Designing a minibinder for UPF0250 protein KDI19_15805

The target is UPF0250 protein KDI19_15805, from Gammaproteobacteria.

Target sequence: MTTTPRIEFPCDYPVKVIAEAEEGLLHEVVSIAQRHDPTLVMTRVTERMSRNGAYNAITIQLWATGEGQLQRLFEELKECQAVRMVL

Starting binder: NEIDEKIAILYYYRDLARKKGNYRLFSIIDAALRAIERALEDGGSDDTIDFVEFALDTAIEVYEIVMRREEQ

Computed backbone of the complex, before any changes:
């Protein structure tokens, strides 16, 4: 086993979205994530403001089932106008 | 300074992720570093520094969470 394991699926994966702080963004991000993880509920979603409040980080504890799922989720999140970074 | 130190940590983490074969994490951190460096090129406005500090802390946290899981 010289191959380096990446993520072993399924697992909890903390998807982090950094975006400009604006109204409605949380609902948009959560709605996108729910299409890729139907088990996602709001108790698995947290928010944190940047020091000066210009940015928001949304953390989604996603039930990740595959690399393709994560890739598609990241691509959709990056398409949101306010989203600056997906990690 | 603290920002420069965290940038150096992220470059190290990026390269370590690649060495360990976690190419997803390598790509995520590389893209984050590119965005951070681009923001810094545009100047040191309060909003830029706010973004850079936030993005650095967030990316470091992601690396540590992901790699801790892989060590189990």
């Amino acid at each position: 086993m010289t191959t380096t394991p990446r993520i072993e699926f399924p697992c909890d994966y903390p998807v982090k979205v950094i975006a400009e702080a604006e109204e409605g963004l949380l609902h948009e991000v959560v709605s996108i994530a729910q299409r890729h993880d139907p088990t996602l509920v709001m108790t698995r979603v947290t928010e944190r403001m940047s020091r000066n409040g210009a940015y928001n980080a949304i953390t989604i504890q996603l039930w990740a089932t595959g690399e393709g799922q994560l890739q598609r989720l990241f691509e959709e999140l990056k398409e949101c106008q306010a989203v600056r970074m997906v990690l | 300074n603290e920002i420069d130190e965290k940038i150096a940590i992220l470059y190290y983490y990026r390269d370590l992720a690649r060495k360990k074969g976690n190419y997803r994490l390598f790509s995520i951190i590389d893209a984050a570093l590119r965005a951070i460096e681009r923001a810094l090129e545009d100047g040191g406005s309060d909003d830029t520094i706010d973004f850079v500090e936030f993005a650095l802390d967030t990316a470091i946290e992601v690396y540590e969470i992901v790699m801790r899981r892989e060590e189990q």

All structures and effects described here are computed predictions and may not reflect real binding.

1. When Lys20→Tyr and Phe54→Asn are applied to the starting binder, our initial reference, contact with the target should weaken sharply. Phe54, on binder helix 3, lies against target Ile18, Arg48 to Ser50 and Tyr55 to Ala57, whereas the smaller Asn only grazes Ile18 and Ala57. On helix 1, position 20 also loses its backbone hydrogen bond to target Thr4, so either swap could contribute.

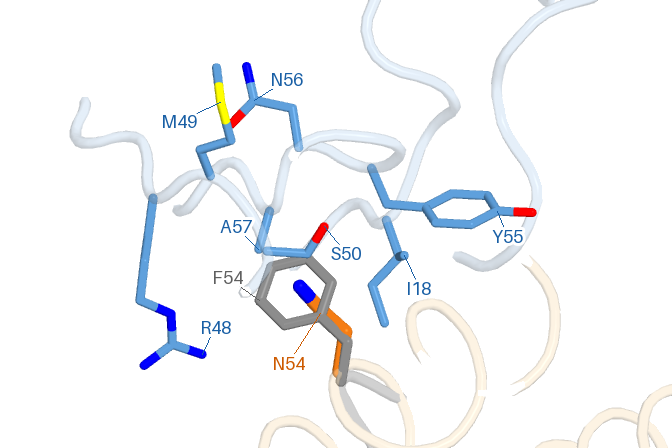
Phe54→Asn beside target Ile18, Arg48 to Ser50 and Tyr55 to Ala57, with the old side chain gray, the new orange and target residues blue. Only one of the repeated predictions is pictured each time, with dashes for its possible hydrogen bonds; the text counts only contacts that most of the models share.

2. Upon Phe54→Asp and Glu70→Ala, the complex is predicted to form far less readily. Asp54, short and charged, hardly reaches the target, and Ala70, late in helix 3, trades target Arg6 for Pro5. Binder Asp46 gains a salt bridge to target Arg51, but binder Asp50 loses hydrogen bonds to Ser50 and Asn52 in the same target loop.

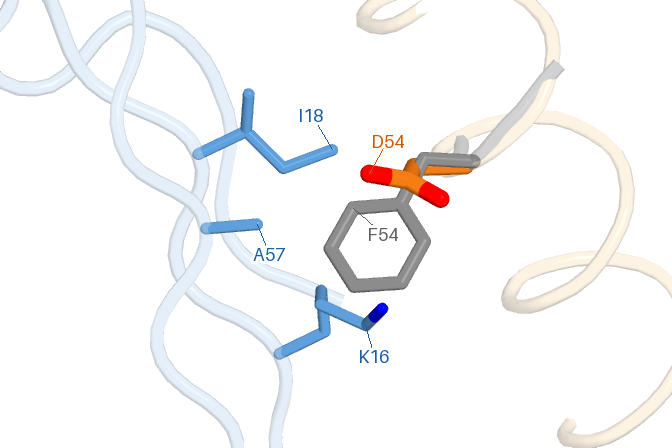
Phe54→Asp near target Lys16, Ile18 and Ala57, with the old binder laid onto the new pose.

3. Carrying Ala32→Gly, the binder is expected to interact much more weakly than the reference. The methyl group of Ala32, on helix 2, rests against target Met85, and glycine leaves only a glancing contact. Glycine also tends to destabilize helices, which may add to the cost.

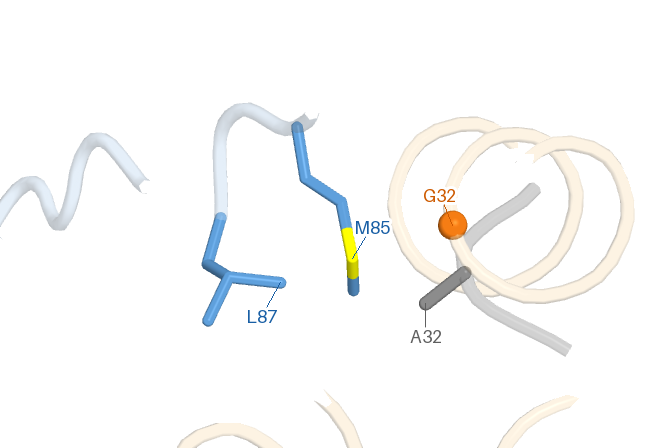
Ala32→Gly with target Met85 and Leu87.

4. When Phe54→Tyr is applied, predicted contact weakens greatly. The ring still meets target Ile18, Arg48 and Ala57 but loses Met49, Ser50, Tyr55 and Asn56. The swap adds only a hydroxyl, which suggests that this site has little room at the tip of a rigid ring.

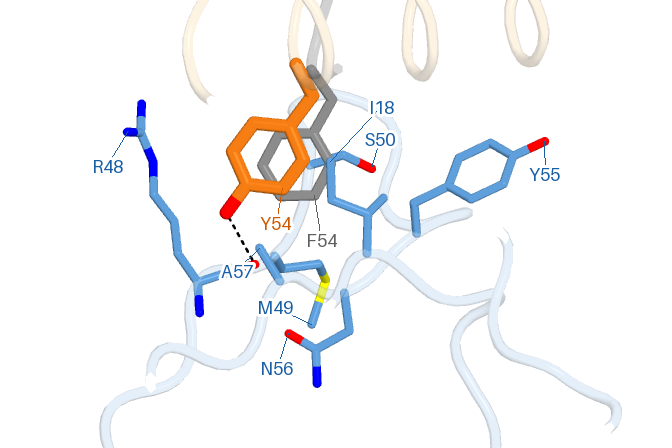
Phe54→Tyr with target Ile18, Arg48 to Ser50 and Tyr55 to Ala57.

5. Upon Phe54→Asn alone, the modelled complex forms far less readily. This candidate cannot be placed reliably on the target, so its contacts are unknown. It does show that this swap is enough for a large setback without the Tyr20 of candidate 1.

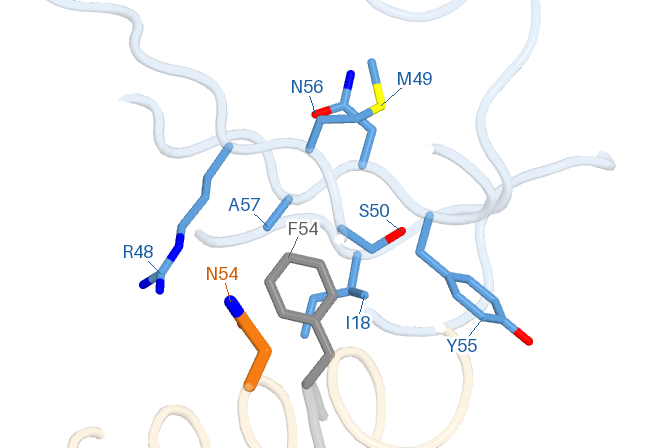
Phe54→Asn with target Ile18, Arg48 to Ser50 and Tyr55 to Ala57.

6. Carrying Glu61→Lys and Ile65→Leu on helix 3, the binder has a weaker predicted interaction than the reference. Glu61 lightly brushes target Lys16 and Arg48, and Ile65 sits against target Pro14, but neither replacement holds a stable contact. Repulsion between Lys61 and those positive residues is plausible, although leucine's different branching may matter too.

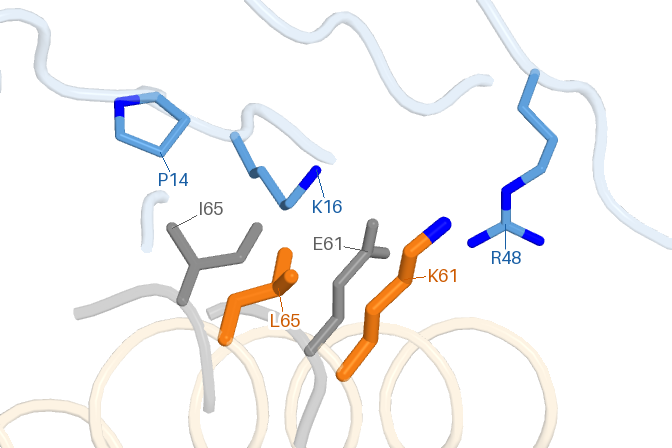
Glu61→Lys and Ile65→Leu with target Pro14, Lys16 and Arg48.

7. When Ala32→Leu and Ala59→Ser are applied, contact should weaken markedly. Leu32 still reaches target Met85, but the more polar Ser59, on helix 3, largely lets go of target Leu87. Binder Phe51 also loses target Ile18 and Arg84, perhaps because leucine's bulk shifts the helices.

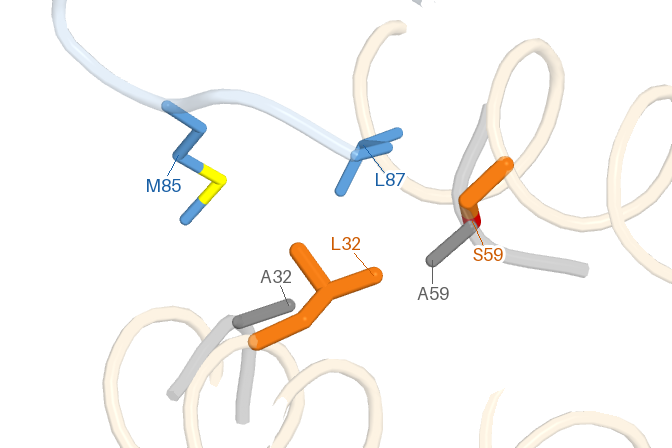
Ala32→Leu and Ala59→Ser with target Met85 and Leu87.

8. Upon Val62→Phe, the complex is predicted to form more readily. On helix 3, valine reaches only target Lys16, while the ring spans Tyr13, Pro14, Lys16 and Leu87. Covering more nonpolar surface probably outweighs the contacts that binder Thr58 and Ala59 lose with Leu87. This candidate becomes the reference.

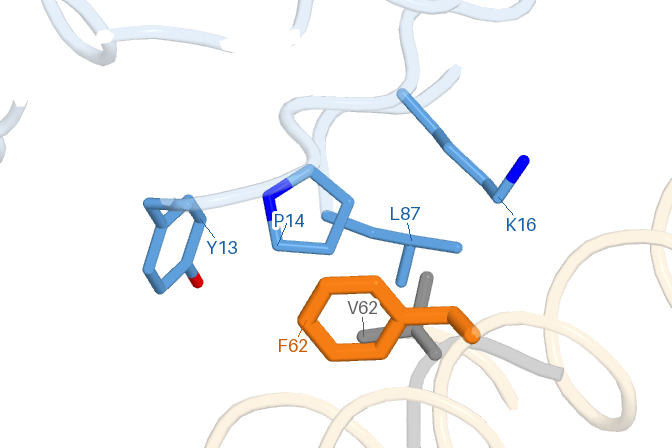
Val62→Phe with target Tyr13, Pro14, Lys16 and Leu87.

9. Carrying Asp47→Arg and Ala55→Ser, the binder forms a stronger predicted interaction than the reference. Asp47, early in helix 3, only skims target Ala54 and Tyr55. The longer, positive Arg lies against both, hydrogen-bonds to Tyr55 and forms a salt bridge with target Glu20. Ser55 keeps alanine's contact with target Met85. Arginine looks the likelier contributor, but neither swap is tested alone, and both enter the reference.

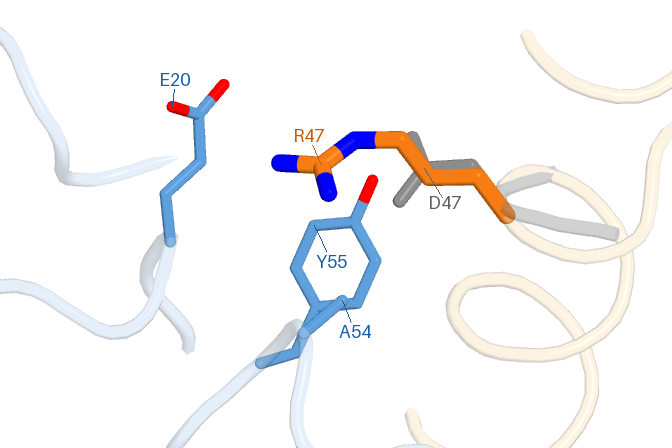
Asp47→Arg with target Glu20, Ala54 and Tyr55.

10. When Glu53→Tyr and Phe54→Arg are applied, contact should weaken severely. No dependable arrangement of the complex emerges, so we can reason only from the reference. The swaps remove binder Glu53's salt bridge to target Arg51 and put a positive charge near target Arg48, and either could be costly.

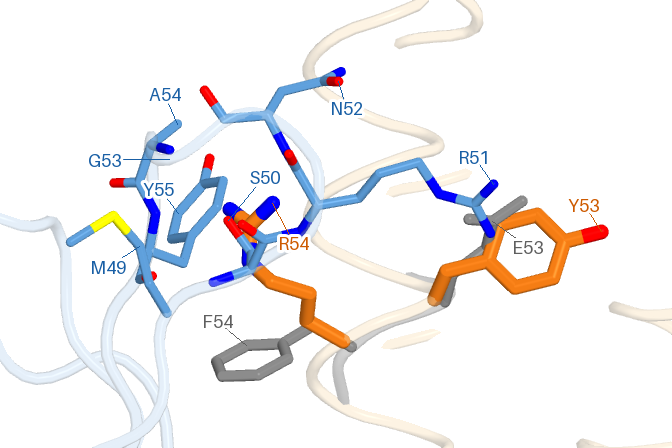
Phe54→Arg and Glu53→Tyr by target Met49 to Tyr55, with the candidate laid onto the reference's pose.

11. Upon Ala32→Val and Arg69→Phe, the complex is expected to form less readily. Val32 touches target Met85 and Leu87, while binder Ser55 loses Met85. Arg69, late in helix 3, hydrogen-bonds to the backbone of target Asp12, but Phe69 finds no lasting partner. The two effects cannot be separated here.

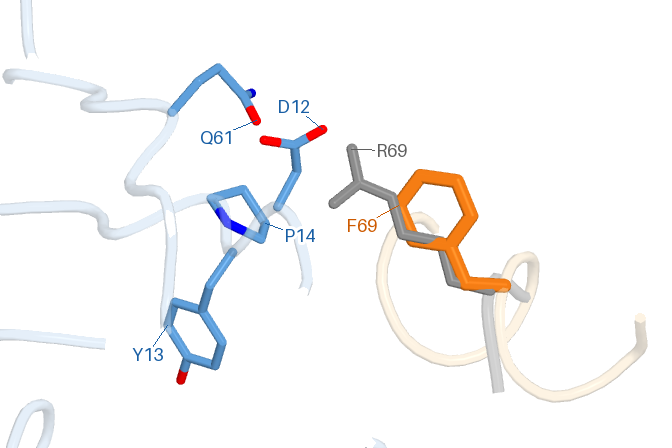
Arg69→Phe with target Asp12, Tyr13, Pro14 and Gln61.

12. Carrying Arg69→Ile, the binder roughly matches the reference in predicted strength. The bond to target Asp12 disappears, but Ile69 settles against target Pro14, and binder Arg24 gains a hydrogen bond to target Tyr13. The Asp12 bond thus appears dispensable, so its loss alone is unlikely to explain candidate 11. The reference keeps Arg69.

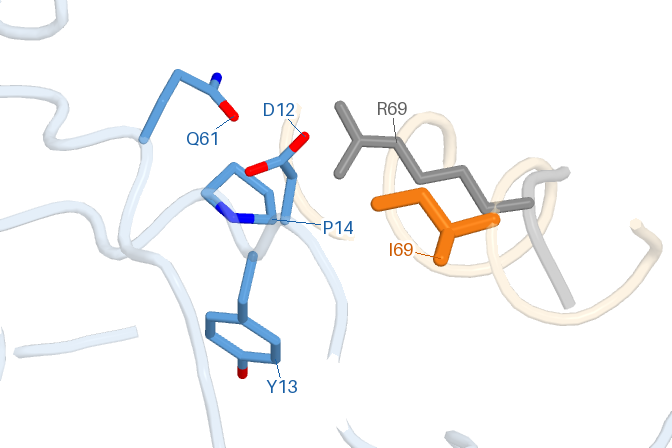
Arg69→Ile with target Asp12, Tyr13, Pro14 and Gln61.

13. When Lys20→Leu is applied, contact should persist about unchanged. In the current reference, Lys20 no longer engages the target consistently, and leucine just brushes target Thr4. This position seems peripheral, and the swap is not kept.

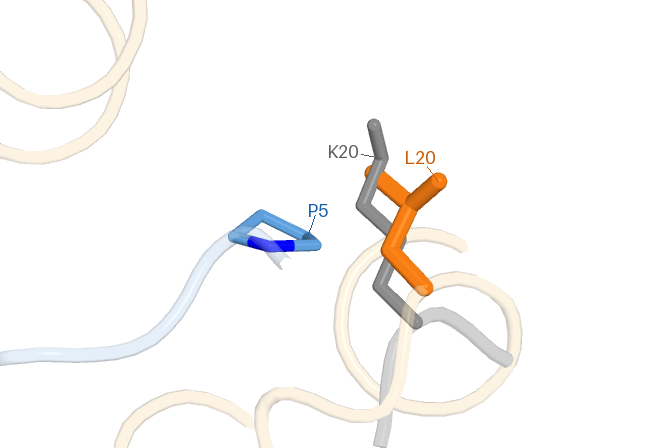
Lys20→Leu near target Pro5.

14. Upon Arg24→Phe and Arg69→Ile, the modelled complex forms about as readily as before. Arg24, on helix 2, lies against target Glu67 and Leu70 and forms a salt bridge with Glu67. Phe24 gives up the bridge but keeps both neighbors and adds target Tyr13, so extra packing may offset the lost charge pair. Ile69 only grazes target Asp12 and Pro14. The reference stands.

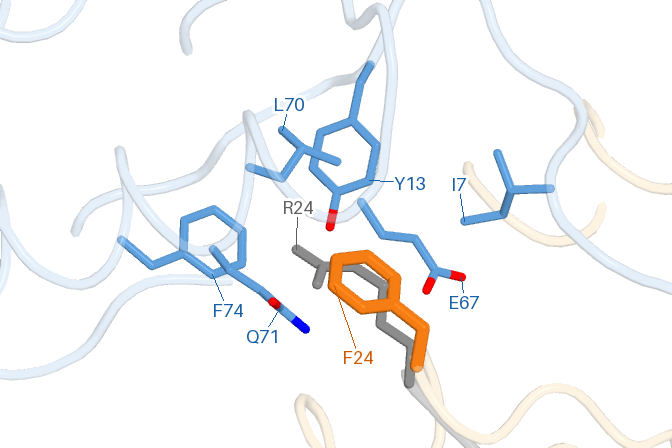
Arg24→Phe with target Ile7, Tyr13, Glu67, Leu70, Gln71 and Phe74.

15. Carrying Phe54→Gln and Glu70→Asp, the binder is predicted to interact about as strongly as the reference. Gln54 hydrogen-bonds to both the backbone and side chain of target Arg48 and touches Ser50 and Ala57, while Asp70 trades target Arg6 for Pro5. Being longer than Asn or Asp, glutamine may replace lost packing with polar bonds, though the partner swap and updated reference complicate that comparison. Neither swap is kept.

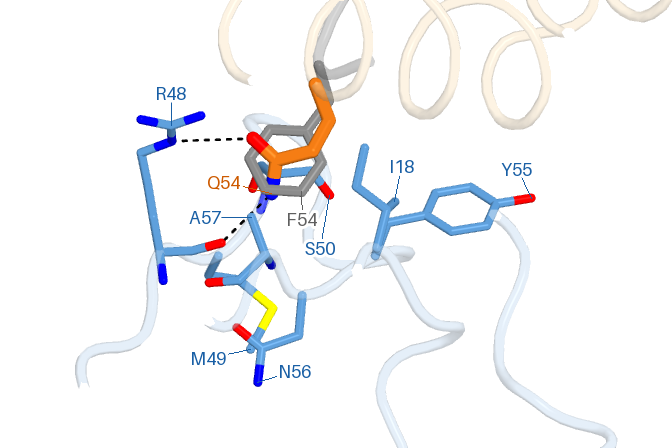
Phe54→Gln with target Ile18, Arg48 to Ser50 and Tyr55 to Ala57.

16. When Ala32→Arg and Glu53→His are applied, contact should weaken greatly. Arg32 still meets target Met85, but its helix 2 neighbors Arg24 and Ile28 lose packing against the target, suggesting crowding. His53 also forfeits the salt bridge to target Arg51, so both swaps are suspect.

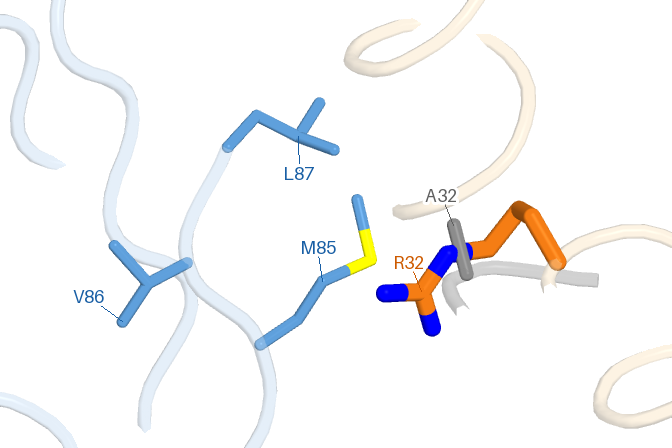
Ala32→Arg with target Met85, Val86 and Leu87.

The best design overall is candidate 9, which carries Asp47→Arg, Ala55→Ser and Val62→Phe and is predicted to bind far better than the starting binder.

Final binder: NEIDEKIAILYYYRDLARKKGNYRLFSIIDAALRAIERALEDGGSDRTIDFVEFSLDTAIEFYEIVMRREEQ

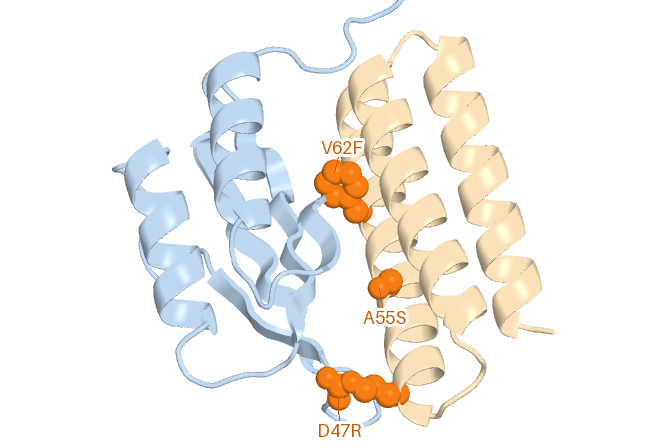
The final complex, with the target pale blue, the binder pale orange and side chains that differ from the start as orange spheres.

For this target, the predictions favor a binder whose helix 3 lies across the strands, supported by helix 2. Position 54 suits Phe, which fills the site between target Ile18, Arg48 and Ala57, with Gln a possible polar alternative. Position 62 favors an aromatic ring spanning target Tyr13, Pro14, Lys16 and Leu87. On helix 2, Ala32 seems the best size for target Met85, while Ile28 covers target Phe74 and Leu87.

Around this core, the favored design pairs opposite charges: binder Arg47 with target Glu20 (tested only alongside Ser55), binder Glu53 with target Arg51, and binder Glu61 with target Lys16 and Arg48. Binder Asp50 hydrogen-bonds to the target loop from Ser50 to Ala54. Binder positions 20, 24 and 69 appear more forgiving.

The predictions argue against Asn or Tyr at binder position 54 and Gly at 32. On evidence from paired swaps only, they also discourage Asp or Arg at 54, larger side chains at 32, and giving up Glu53 or Glu61.